Engineer: This site mixes exposed hydrophobic side chains with charged and polar ones, so a binder has to cover greasy surface without stranding the groups beside it. The target is a transcription regulator PadR N-terminal domain-containing protein, and the binder is a nanobody.

Target: MSQESEIKIQNFTRFYALVLLKSKESITGYYILKKLKSDLKKNASPTYVYDFLKSLKKRGFIEETKSLKSKKSAGYHLTFEGKVFVENVFLRFNNLIEVSLRSNLKVCVGCGITIYDSVYTKIIGDKELNFCCKYCAKEFKISN

Starting nanobody: EVQLVESGGGLVQAGGSLRLSCVASGITIKNYGMAWYRQPPGNERDWVATIYKGKTNYADSVKGRFTVSRDNAKNTLYLQMNSLEPEDTATYYCWDYFNQIWGQGTLVTVSS

Co-folded model of the target and the binder:
Amino acid sequence: MSQESEIKIQNFTRFYALVLLKSKESITGYYILKKLKSDLKKNASPTYVYDFLKSLKKRGFIEETKSLKSKKSAGYHLTFEGKVFVENVFLRFNNLIEVSLRSNLKVCVGCGITIYDSVYTKIIGDKELNFCCKYCAKEFKISN
Amino acid sequence: EVQLVESGGGLVQAGGSLRLSCVASGITIKNYGMAWYRQPPGNERDWVATIYKGKTNYADSVKGRFTVSRDNAKNTLYLQMNSLEPEDTATYYCWDYFNQIWGQGTLVTVSS
């Protein structure tokens, strides 16, 4: 019942919209609003959702889907750049979730990818830092 | 801190070539989407090129003239610009899809 839960849902609204855009060939802003309500119990502002879609379109991450002569809106689909964007957002969050759930997994300090195999380590001060490869370890610069 | 630093801009005559560099620090770029954008004077930033997982994509206005590439050993993104036109005059920025961070930009001026 705290303000913290409303702030989290606000941030999660954009993330969930990206999940929906990735999971379907084409979706509308209305579909996003319905799924937020049904899946998350969030009555998101239509203006907030449509403004987010407008910003994605301005950045070239989504474009309008050609439609039949329907009274419903045509919807949006991800462009090539949009797919790159969404995948990189998901990679970032997935790495954090996997590290939290599997205590023996490491995350590369250099590039943020989850390390499933051998780890390359570099000691700086009294801390052991983990890297996915020699190049990440070599490229990482810290003045400690 | 993740930083992207572009360089290689300058004044060049139409028909000429330049190679821009974007050196990344605090992040290793090999696993992530990277892009070049440009901002012509008095205009918004326009997408130029993207590289991700060995795939590249280009704006129609630069296809066949510009090539995006990267050197993982140097943690550097490149934009080779050939057959430059006055319309290519802009500040060029690199962009990191993973952290959603811009570089500071490098100015390219193409004179007729």

Analyst: Numbering is sequential along each chain, not by an antibody scheme. Much of the site is helical, including target F80, E81, V84, F85, E87, N88, L91 and R92. All three binding loops, CDR1 to CDR3, reach it, as does part of the nanobody's framework. Every structure and binding change here is computed, not measured.

Engineer: How do N99→I and Q100→Y affect the favourability of binding?

Analyst: It is predicted to fall sharply. These CDR3 positions start with glancing contacts, N99 to target R92 and Q100 to target F85 and V89. The variant has no reliable pose, so neither substitution can be singled out. The starting design remains the running best.

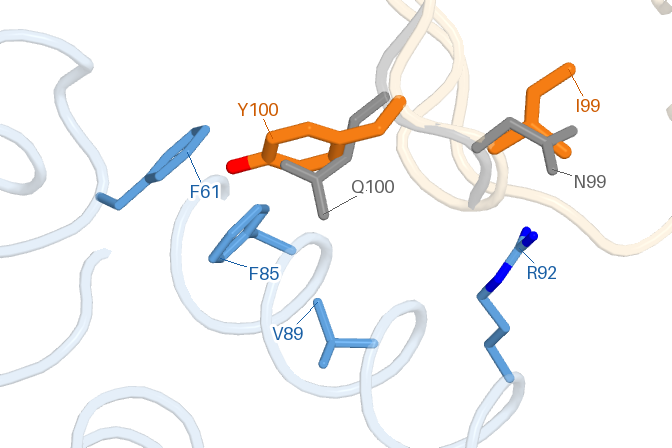
N99→I and Q100→Y overlaid on the earlier pose near target F85, V89 and R92, with old side chains gray, new ones orange and target residues blue. The close-ups each come from a single predicted structure, whose polar contacts are dashed; some don't hold up in repeat predictions, and the text doesn't count them.

Engineer: Tell me plainly whether T50→Y with K55→F helps or harms.

Analyst: It harms predicted binding badly. In CDR2, T50 rests against target F80 and V84, and K55 against F80. Two added rings may crowd that patch, though there is no dependable pose to confirm it.

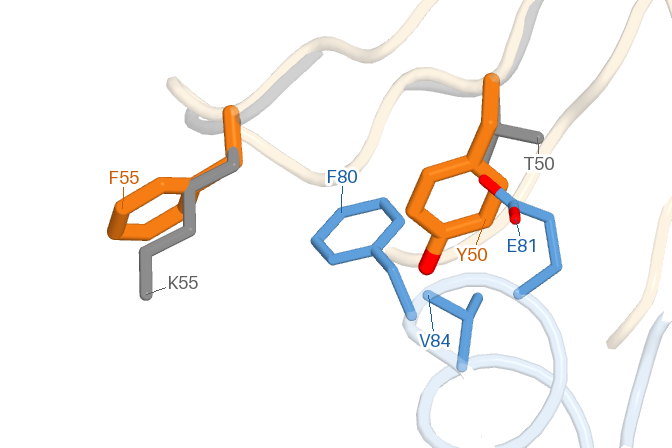
T50→Y and K55→F overlaid near target F80, E81 and V84.

Engineer: After G26→N and N57→Y, does the nanobody attach better?

Analyst: No, it is predicted to attach far less well. G26 in CDR1 has no steady contact, while N57 in CDR2 lies against target F80 and hydrogen-bonds to E81. The variant cannot be placed with confidence. Bulk at 57 is a possible cause, but it is not isolated.

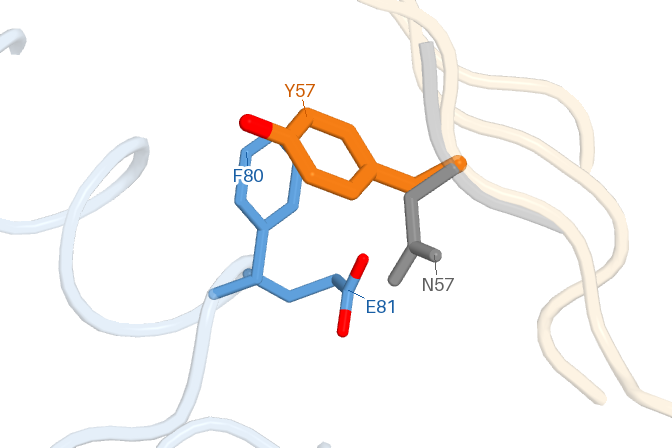
N57→Y overlaid near target F80 and E81.

Engineer: What do T50→Y and N57→V do to affinity?

Analyst: Computed affinity drops steeply. Both original residues touch target F80, and no trustworthy pose emerges after the change. T50→Y recurs here with a different partner, which suggests that position 50 has little room.

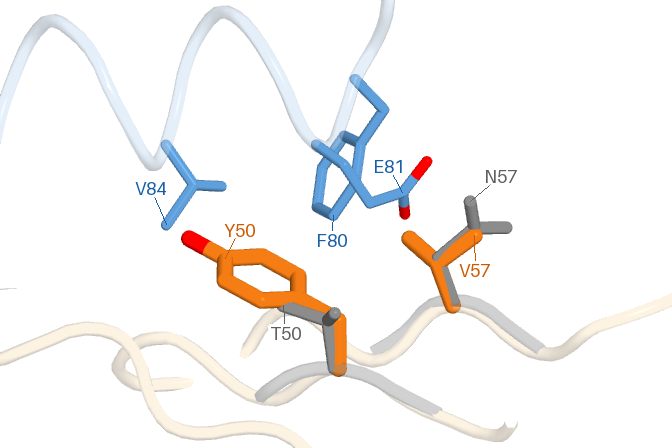
T50→Y and N57→V overlaid near target F80, E81 and V84.

Engineer: Does Y52→R with F98→Q help or harm?

Analyst: It greatly harms modelled binding. Y52 in CDR2 lies across target V84 and E87, hydrogen-bonding to the latter, and F98 in CDR3 covers target L91 and R92. The new pose is uncertain, but losing both rings plausibly removes packing at two places along the helix.

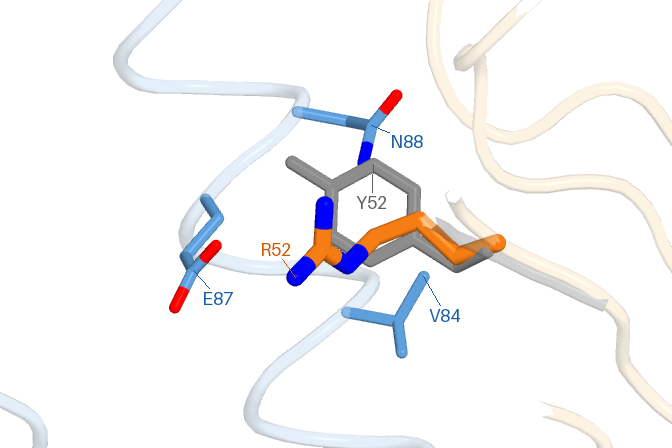
Y52→R overlaid near target V84, E87 and N88.

Engineer: Is attachment better with I27→L and Y52→R?

Analyst: No, it is expected to be much worse. I27 in CDR1 only grazes target G110, so suspicion falls on position 52. Arginine could in principle pair with target E87, yet no convincing pose results.

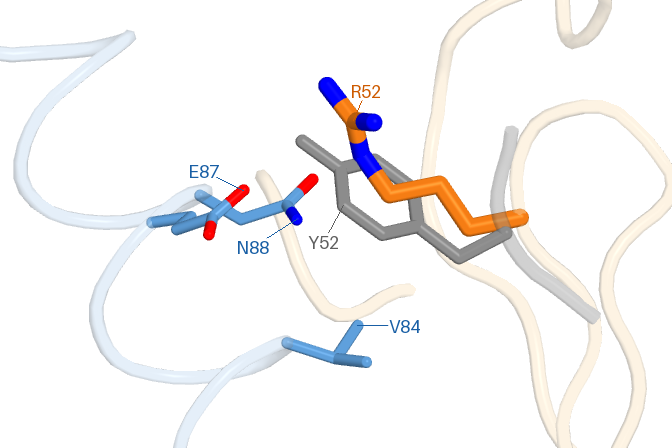
Y52→R overlaid beside target V84, E87 and N88.

Engineer: How does N57→G affect the favourability of binding?

Analyst: It goes up in the prediction, and this design becomes the running best. Glycine gives up the hydrogen bond to target E81 and only brushes F80, so the contacts do not explain the gain. Its small size or backbone freedom may let CDR2 settle more comfortably, which would also fit the designs with tyrosine or valine here.

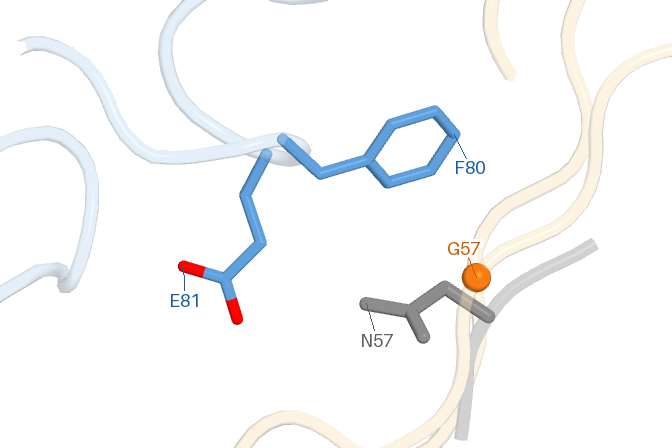
N57→G beside target F80 and E81.

Engineer: With G57 carried forward, do Y32→Q and Q100→V help or harm?

Analyst: They harm predicted binding. In CDR1, position 32 trades packing on target L91 for a faint touch on N88. Position 100 trades packing on target F85 for a faint touch on R92. Binder Y97 gains packing and a hydrogen bond with target E81, but binder G33 loses its backbone bond to target N88, and binder W95 leaves target R59. The losses seem to outweigh the gains.

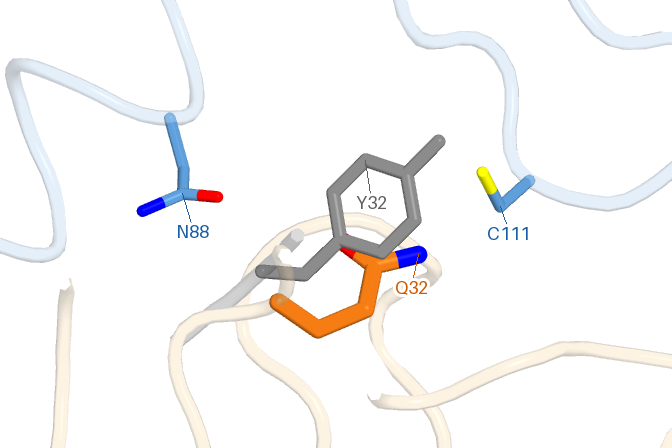
Y32→Q near target N88 and C111, with the old binder overlaid on the new pose.

Engineer: Does the nanobody hold on better after Y97→W?

Analyst: No, its predicted hold is far weaker. Y97 in CDR3 nestles against target V84, F85 and N88. Tryptophan yields no reliable pose, so being aromatic is apparently not enough, and tyrosine's shape or hydroxyl may matter.

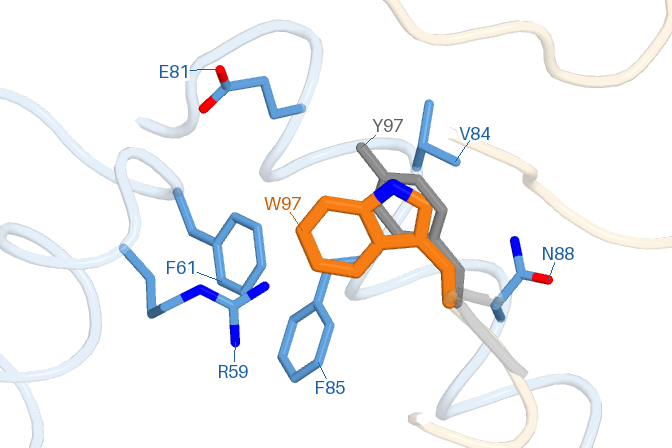
Y97→W overlaid near target V84, F85 and N88.

Engineer: What happens to affinity with Y52→K?

Analyst: Modelled affinity falls a long way. The ring that covers target V84 and E87 is gone, and the placement becomes uncertain. As with arginine, a positive charge seems a poor replacement for broad, flat packing.

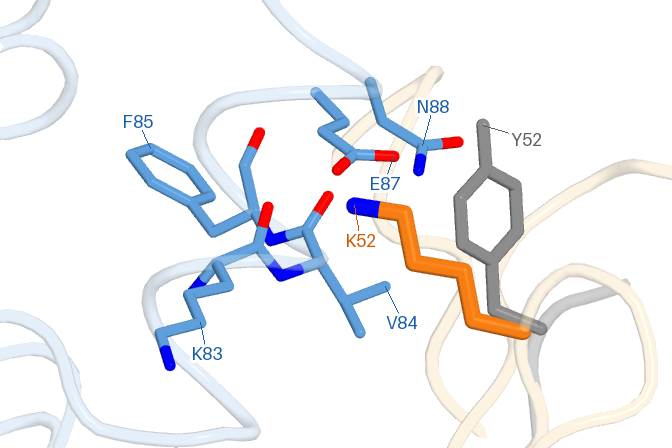
Y52→K overlaid near target K83, V84 and E87.

Engineer: Do T50→P and Y52→H help or harm?

Analyst: They severely harm computed binding. The original pair covers target F80, V84 and E87, while the new pair has no dependable pose. Proline may distort the backbone, and histidine offers a smaller, more polar ring, but their effects cannot be separated.

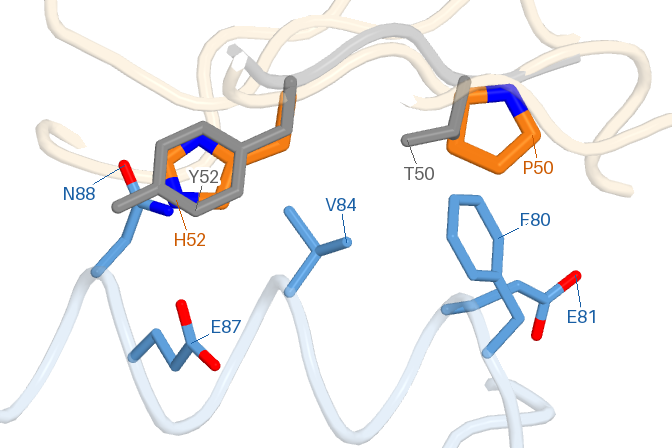
T50→P and Y52→H overlaid near target F80, V84 and E87.

Engineer: Does T56→S make it attach better?

Analyst: No, it is predicted to attach about as before. Either residue at this CDR2 position just skims target F80. The pose shifts, but threonine's methyl group appears to matter little. The running best keeps T56.

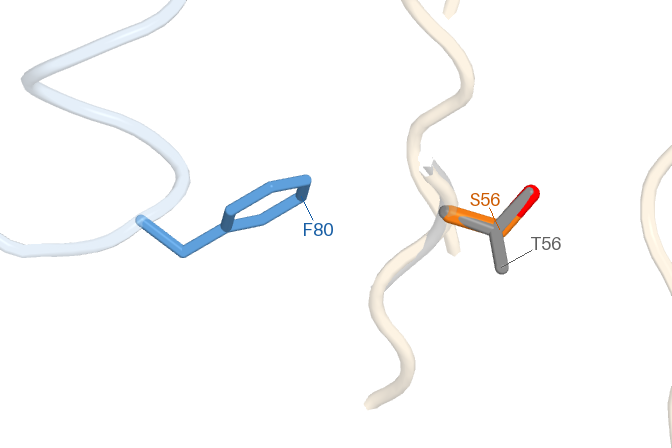
T56→S near target F80, with the old binder overlaid on the new pose.

Engineer: How does the favourability of binding respond to G33→E?

Analyst: It is predicted to drop heavily. G33 in CDR1 hydrogen-bonds through its backbone to target N88. The variant has no credible pose, and I infer that so close an approach leaves little space for a charged side chain.

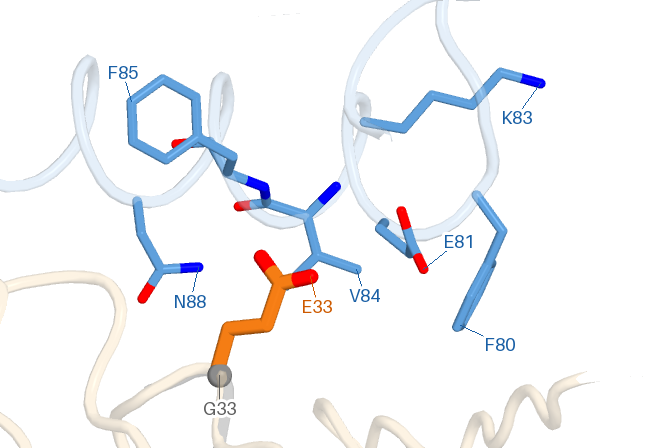
G33→E overlaid near target V84, F85 and N88.

Engineer: Plainly, does Y97→K help or harm?

Analyst: It does great harm to expected binding. Lysine removes the ring lying against target V84, F85 and N88, and its own contacts cannot be assigned. Taken with tryptophan, this suggests a fairly specific fit for tyrosine.

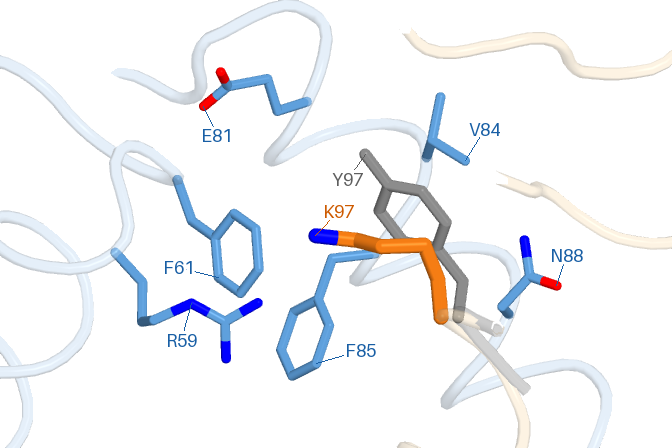
Y97→K overlaid near target V84, F85 and N88.

Engineer: Is attachment better after G57→P?

Analyst: No, modelled attachment is far poorer. Proline sits more firmly on target F80 than glycine does, and binder N31 gains contact with target I113, but binder T50 loses its packing on target V84. A stiffened backbone may seat CDR2 less well despite the added local contact.

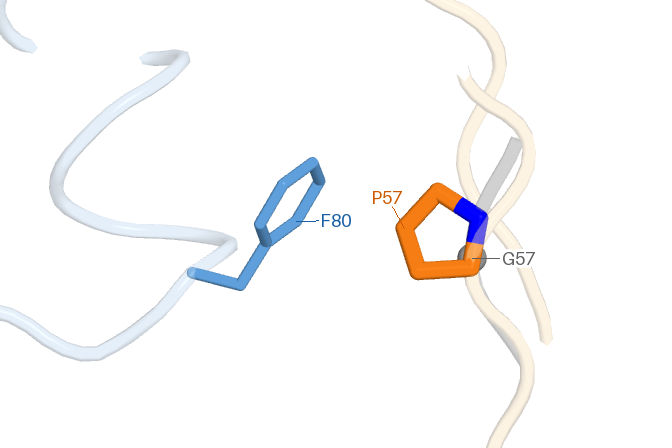
G57→P near target F80, with the old binder overlaid on the new pose.

Engineer: What do G54→D and F98→Y do to affinity?

Analyst: Predicted affinity rises, and both join the running best. Position 54 in CDR2 has no steady target contact before or after. Y98 keeps the packing on target L91 and R92 and the backbone hydrogen bond to R92, and adds a hydrogen bond to target N95. The new hydroxyl is a plausible explanation, but D54 may contribute too.

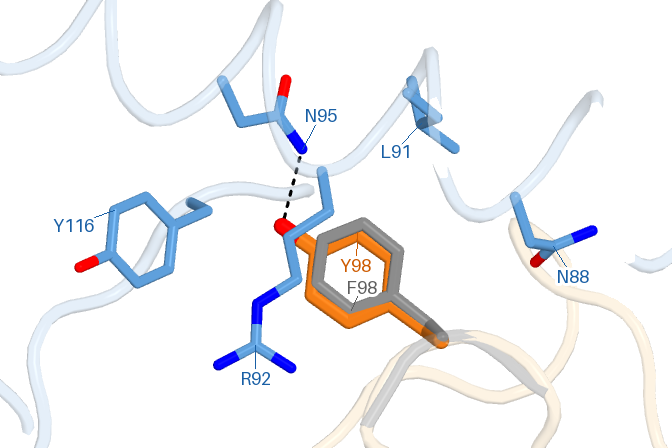
F98→Y near target L91, R92 and N95, with the old binder overlaid on the new pose.

Engineer: Which design is best overall?

Analyst: The one carrying G54→D, N57→G and F98→Y. It is predicted to bind far better than the start, with moderate confidence in its interface.

Its sequence: EVQLVESGGGLVQAGGSLRLSCVASGITIKNYGMAWYRQPPGNERDWVATIYKDKTGYADSVKGRFTVSRDNAKNTLYLQMNSLEPEDTATYYCWDYYNQIWGQGTLVTVSS

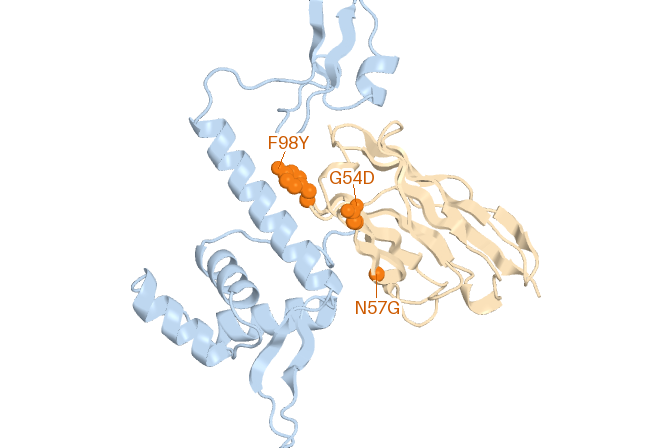
The whole final complex, with the target pale blue, the binder pale orange and side chains that differ from the start as orange spheres.

Engineer: What does this target want from a binder?

Analyst: The predictions favour tyrosines along its helical face: binder Y52 on target V84 and E87, Y97 on target V84, F85 and N88, Y32 on target L91, and Y98 on target L91 and R92 with a bond to N95. Such rings can cover hydrophobic surface while offering a polar edge. They also favour small binder residues, with glycine at 33 and 57 and probably threonine at 50. In the framework, Y37 and W95 meet target R59, and W47 meets target F80 and E81, though no substitution tests them.

The predictions argue against trading the rings at 52 or 97 for positive charges, enlarging 97, putting glutamate at 33 or stiffening 57. Paired substitutions also caution against bulk near target F80. They favour keeping the existing packing and adding polar contacts at its rim.